The starting design is a 94-residue minibinder that lays its second and third helices against an HPr family phosphocarrier protein from Gilvimarinus.

Target sequence: MPQRTVTIVNRKGLHARSAAKLVALGKELPCKVEIHHCDKRADCTSMMALMMLAAGLGTEICVHAEGERAEDALNAVCQLIEAGFDELNEE

Starting binder: QNIRKSKKFRRILRNTRRNALRAIRVNTRILRRTTTIASSSTLTIIRLRIANAREVVRVLKTVTSFTILLKLKRIVRTTLEDADDLKREYGLSD

Predicted structure:
Amino acid sequence: MPQRTVTIVNRKGLHARSAAKLVALGKELPCKVEIHHCDKRADCTSMMALMMLAAGLGTEICVHAEGERAEDALNAVCQLIEAGFDELNEE
Amino acid sequence: QNIRKSKKFRRILRNTRRNALRAIRVNTRILRRTTTIASSSTLTIIRLRIANAREVVRVLKTVTSFTILLKLKRIVRTTLEDADDLKREYGLSD
Repeated sequence: MPQRTVTIVNRKGLHARSAAKLVALGKELPCKVEIHHCDKRADCTSMMALMMLAAGLGTEICVHAEGERAEDALNAVCQLIEAGFDELNEE
Repeated sequence: QNIRKSKKFRRILRNTRRNALRAIRVNTRILRRTTTIASSSTLTIIRLRIANAREVVRVLKTVTSFTILLKLKRIVRTTLEDADDLKREYGLSD
């Protein structure tokens, strides 16, 4: 089961806008992707669960993918997170 | 004792529910006003915000944890803040 640790790099972290971007991506993926932080797990297609993680700037989270094309799914999700949900030039 | 009967819990619950309903209303109005000018991805994000705020209202009916209630409060606050940002982006007024 592929997994990778990434760090939240956008100022607001997993807030309503960034969580929605992650959910929109996850709904297009061919497999299940989960975000793990501390002892909490959130399916990347559940906006409520993602926001409950309370993952802010500088938080390390672990992304897990399982199923069809899991490595490609992992890469896509991690790329979005590492790009700061495309919010890095915002104040 | 039933935590939902606590005065502090009920005050936060009531305020959070009121703000969640406002978040639904505000984001629905934004969706309606931007449906012909915003990108498909932006419209999807707005619809997800609305669905999430509706789920907050549903969860508030049975929540029994201060920790969870405070997280719901924060979710609603950031949803309203993101709506304000979107209104500025598209030049929308209340």

Binder helix 2 rests on the target's A20, K21, V23 and A24 and reaches its M47 and M48. Helix 3 covers target M48, M51 and M52, then makes polar contacts with target K12, H15 and R17. These structures and the effects on binding, however believable, are computed and have not been measured.

## Step 1: Positions 49 and 53

R49E with A53V is predicted to improve binding greatly, and the pair becomes the template, the design that subsequent mutations build on. Binder R49 sits near the similarly charged target R17, whereas E49 rests on target A16 and M47, and binder E89 gains a salt bridge to R17. Position 53 makes no lasting contact, so relief of repulsion is the likely explanation, though neither mutation is tested alone.

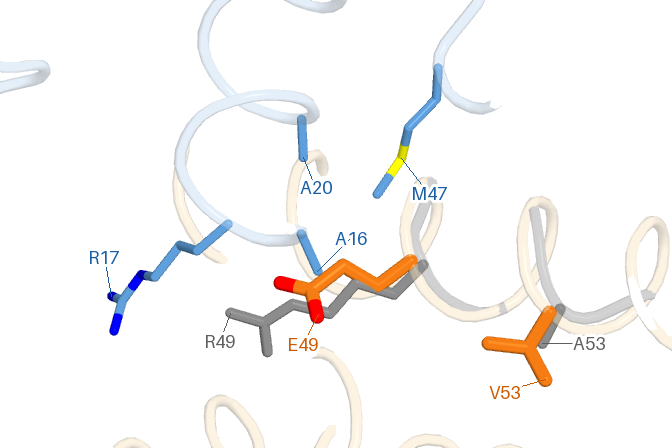
R49E and A53V near target A16, R17, A20 and M47, with old side chains gray, new ones orange and target residues blue. These views use one predicted model apiece and draw its polar contacts as dashes; the text counts only contacts that most of the models share.

## Step 2: Positions 52 and 71

N52Y with K71Y comes out far behind in the prediction. Both tyrosines reach target M51, but N52's hydrogen bond to the target M48 backbone disappears, and binder V56 and L72 lose that methionine too. The rings may be too bulky here.

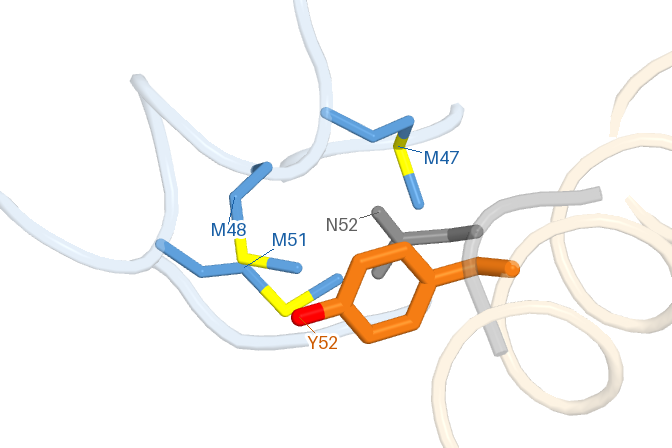
N52Y beside target M47, M48 and M51.

## Step 3: Position 34

T34I is predicted to be tolerated, without benefit, so the template keeps threonine. Neither side chain holds a contact with the target from this spot on helix 1.

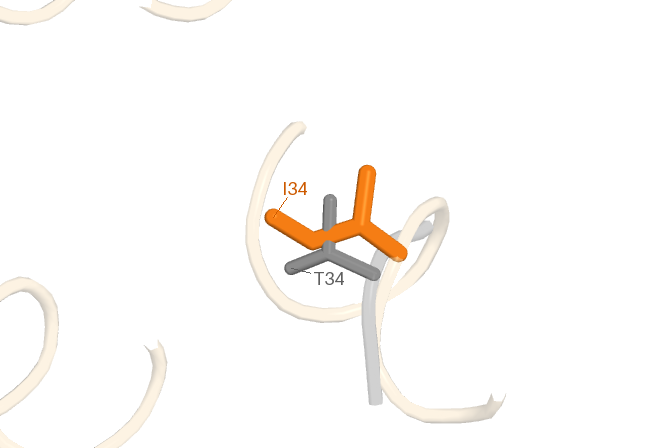
T34I, with no target residue near enough to draw.

## Step 4: Positions 68 and 75

Together, I68E and I75V are predicted to impair binding. Position 68 only grazes target M52 in either form, and V75 touches target M51 just as I75 does. The contacts leave the loss unexplained.

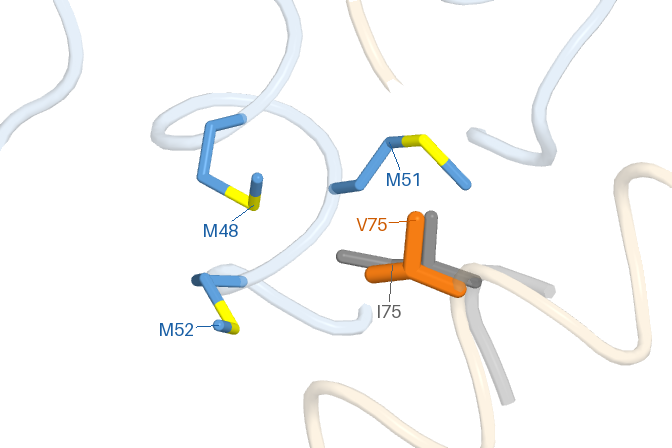
I75V with target M48, M51 and M52.

## Step 5: Position 78

T78I comes out ahead in the prediction and joins the template. Threonine at this helix 3 site touches target H15; isoleucine extends to A16 and M51 as well, probably filling a largely nonpolar patch better. Nearby, binder R74 gains contact with target A54 and binder I75 with target M52. Binder D82 trades hydrogen bonds to target H15 and R17 for a salt bridge with R17.

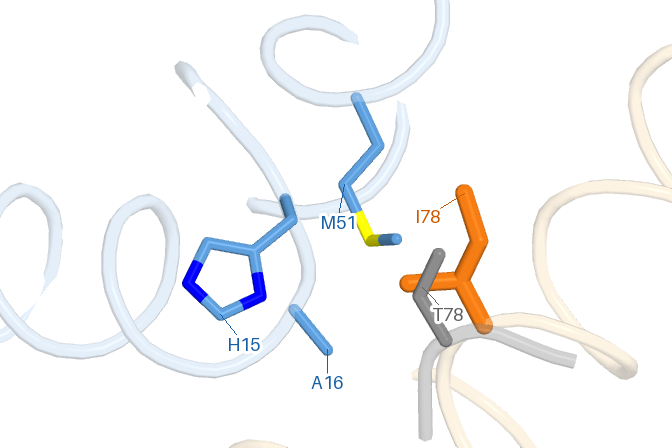
T78I among target H15, A16 and M51.

## Step 6: Position 74

R74V is predicted to be damaging. The arginine reaches from helix 3 to lie against target A54 and hydrogen-bond to the target M51 backbone. Valine, short and nonpolar, does neither, which plausibly explains the cost.

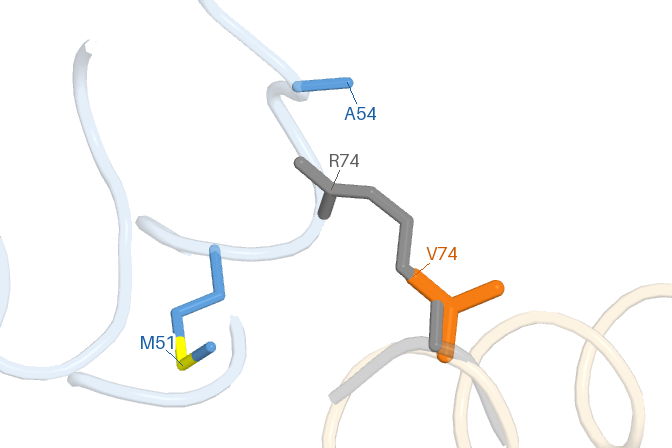
R74V near target M51 and A54.

## Step 7: Positions 49 and 82

E49A plus D82A is predicted to impair binding severely. The binder can no longer be placed reliably, so its new contacts are unknown. The mutations remove acidic side chains from beside target A16 and R17, but their separate costs are unclear.

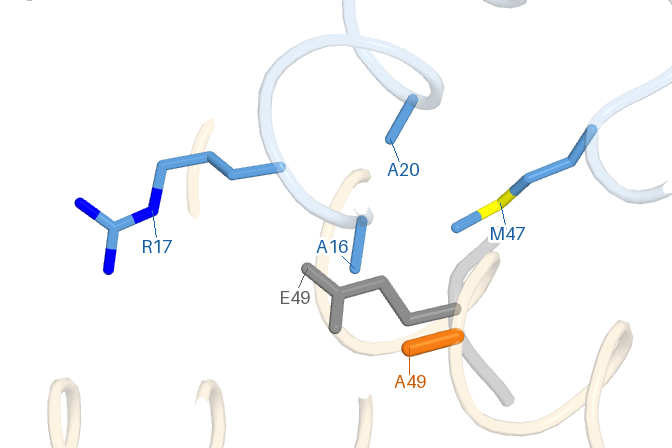
E49A with target A16, R17, A20 and M47.

## Step 8: Positions 45 and 82

The pair I45E and D82Q comes out behind in the prediction. On helix 2, E45 keeps isoleucine's contacts with target A20 and K21 and adds a salt bridge to target R17. Neutral Q82 gives up that same bridge, and binder L86 loses touch with R17. Relocating the charge apparently does not compensate.

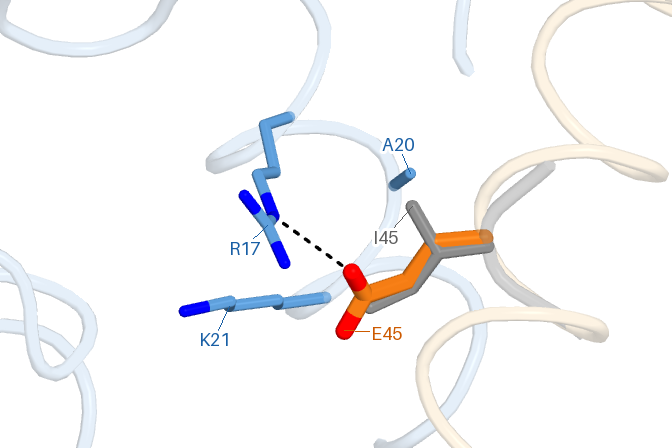
I45E beside target R17, A20 and K21.

## Step 9: Position 78

I78H is predicted to impair binding. Histidine retains target M51 but loses H15 and A16, while binder I75 slips off target M52. A flat, polar ring seems to fit this patch less well than isoleucine.

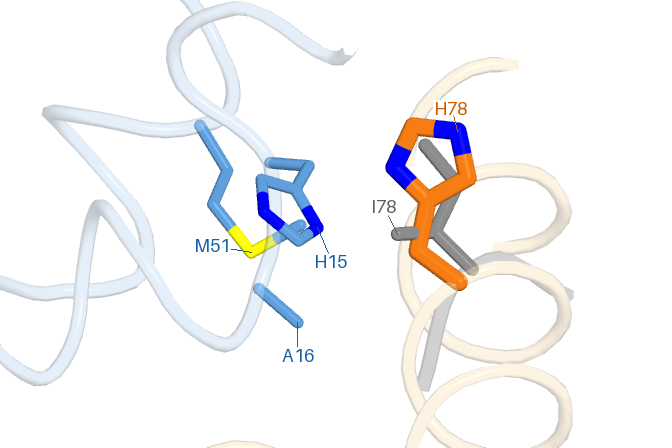
I78H among target H15, A16 and M51.

## Step 10: Positions 45 and 85

Combining I45E with D85E is predicted to be damaging. E45 gains salt bridges to target R17 and K21, and E85 preserves the one to target K12. However, binder D82 loses its bridge to R17, and binder I78 and L86 lose packing. As in step 8, E45 may compete with helix 3 for the arginine.

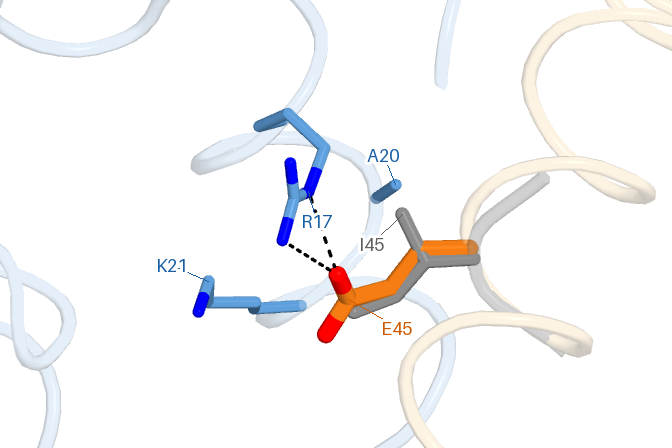
I45E with target R17, A20 and K21.

## Step 11: Positions 48 and 49

L48V with E49L falls far behind in the prediction. Shortening residue 48 exchanges target A24 for M47, while residue 49 exchanges target M47 for A20 and loses its charge. Binder R74 also lets go of target M51 and A54. Either mutation could be unsettling the fit.

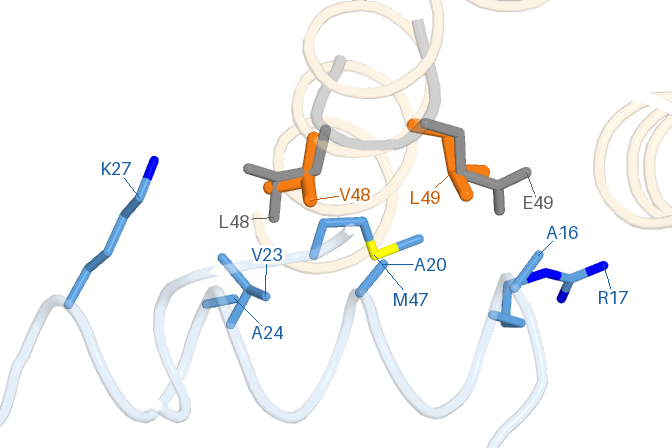
L48V and E49L with target A16, R17, A20, V23, A24, K27 and M47.

## Step 12: Positions 52 and 82

N52Y alongside D82Q is predicted to be highly damaging. The binder shifts: Y52 hydrogen-bonds to the backbone of target M51 instead of M48, Q82 only brushes target R17, and binder L48 leaves target A20 and V23. Both designs with Y52 fare badly, suggesting a poor fit, though each carries another mutation.

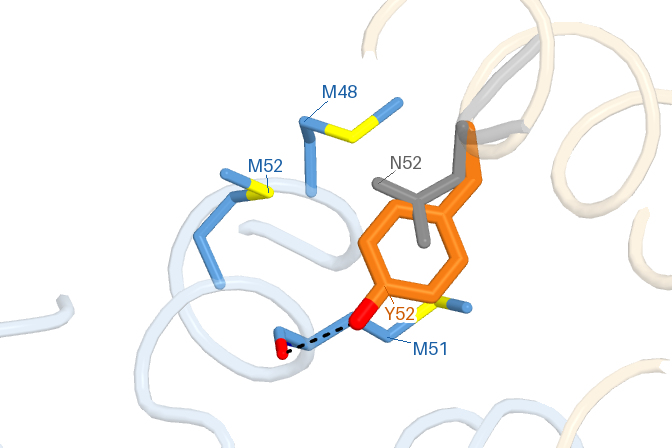
N52Y near target M48, M51 and M52, with the old binder overlaid on the new pose.

## Step 13: Positions 48 and 82

L48Q and D82W together are predicted to impair binding sharply, and no dependable binding arrangement emerges. Glutamine would bring a polar group to target A20, V23 and A24, and tryptophan a bulky, uncharged ring to target R17. Either might be responsible.

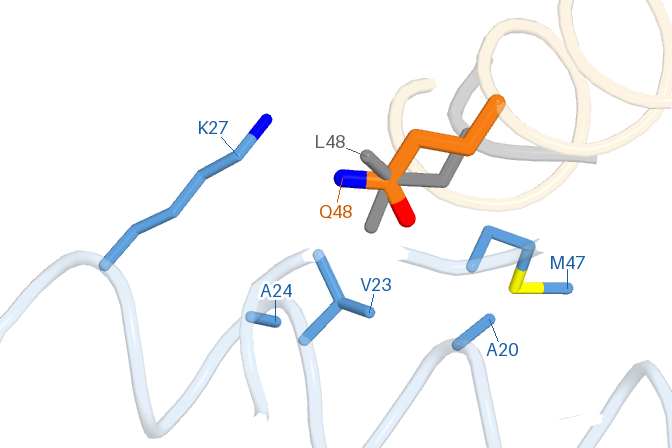
L48Q with target A20, V23, A24, K27 and M47.

## Step 14: Position 75

I75V, now on its own, comes out behind in the prediction. Valine keeps target M51 but loses M52, and binder D82 moves from target R17 toward H15 and A16. Isoleucine's extra carbon appears to help fill the space against the methionines.

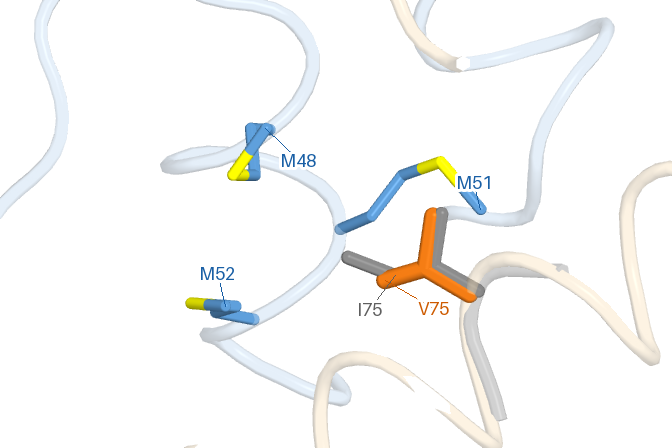
I75V beside target M48, M51 and M52.

## Step 15: Position 86

L86Q is predicted to leave binding about the same and is not kept. Leucine leans on target R17, which glutamine only skims. Binder D82 switches its salt bridge from target R17 to K12 and hydrogen-bonds to target H15, perhaps offsetting the loss.

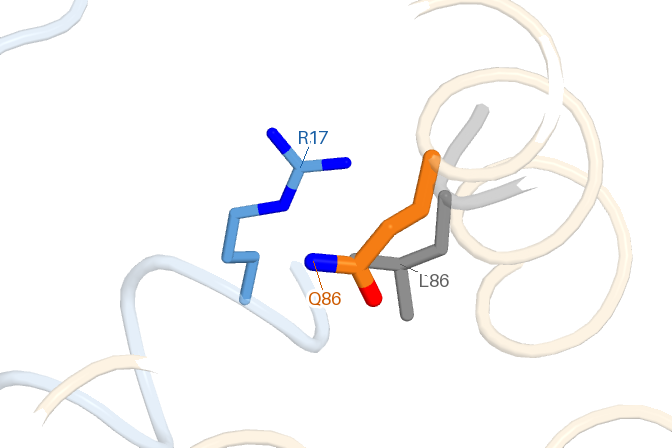
L86Q next to target R17.

## Step 16: Positions 75 and 82

I75V paired with D82L is predicted to be severely damaging, leaving no trustworthy placement from which to read contacts. Since I75V alone costs less, the further loss probably comes from putting leucine in place of an acid beside target R17.

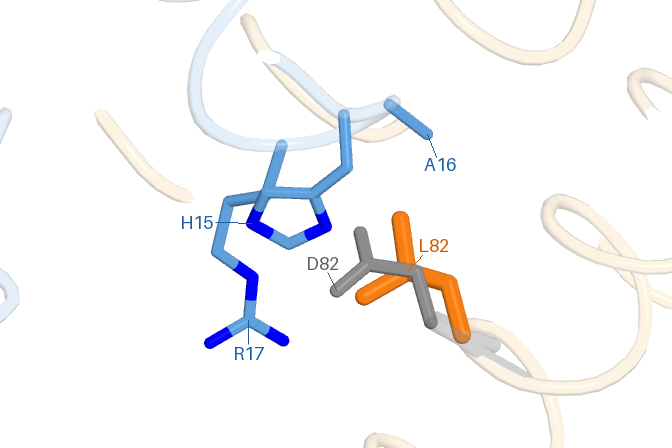
D82L near target H15, A16 and R17.

## Step 17: Position 74

R74Y comes out behind in the prediction. Tyrosine makes only glancing contact with target M51 and A54 and lacks arginine's backbone hydrogen bond. Taken with R74V, this suggests that a flexible, far-reaching donor matters more than bulk.

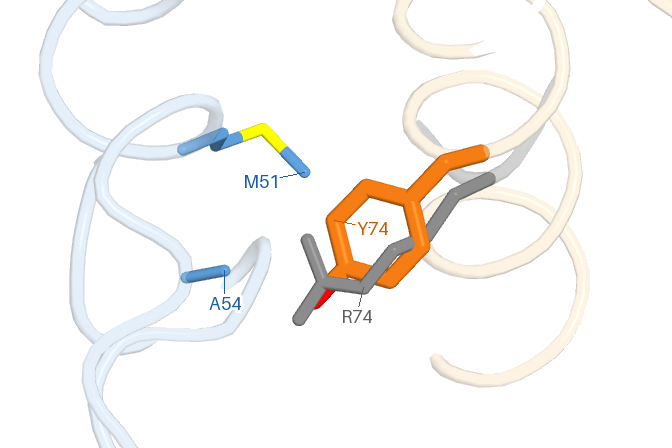
R74Y beside target M51 and A54.

## Step 18: Position 45

I45V is predicted to be tolerated but no better, so the template stands. Valine keeps target A20 and swaps K21 for R17, apparently an even trade.

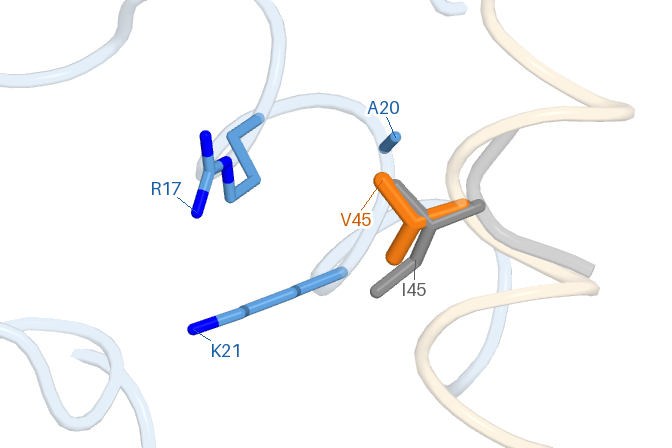
I45V with target R17, A20 and K21.

## What this target wants

The best design is the template from step 5, which carries R49E, A53V and T78I and comes out far ahead of the start in the prediction.

Final binder: QNIRKSKKFRRILRNTRRNALRAIRVNTRILRRTTTIASSSTLTIIRLEIANVREVVRVLKTVTSFTILLKLKRIVRITLEDADDLKREYGLSD

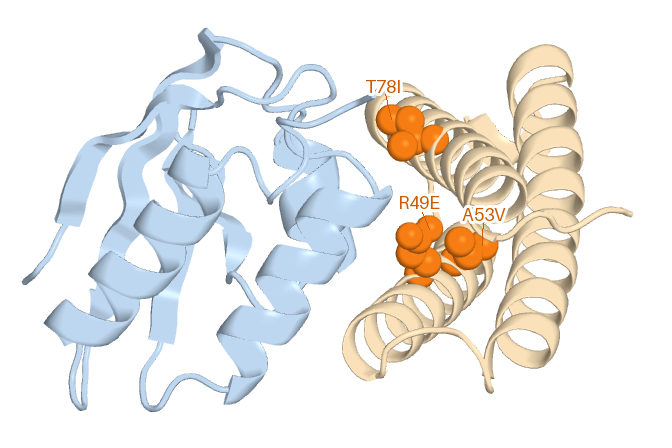
The final complex, with the target pale blue, the binder pale orange and the side chains changed by R49E, A53V and T78I as orange spheres.

The predictions favor aliphatic side chains over the target's nonpolar surface. The clearest cases are binder I78, against target H15, A16 and M51, and binder I75, against target M51 and M52. Binder L48 covers target A20, V23 and A24, while binder V56, V59 and L72 surround target M48. Position 45 accepts isoleucine or valine. Binder N52 and R74 add hydrogen bonds to the target backbone, with single mutations supporting arginine at 74.

Around target K12 and R17, the predictions favor acidic binder residues: E49 nearby, and D82, D85 and E89 in salt bridges. Every design that replaces D82 falls behind, although always with a second mutation present.

They disfavor a shorter side chain at binder position 75 and a polar one at 78. Paired mutations also argue, less directly, against arginine at 49, tyrosine at 52, a smaller or polar residue at 48, and glutamate at 45, even though that glutamate forms salt bridges of its own.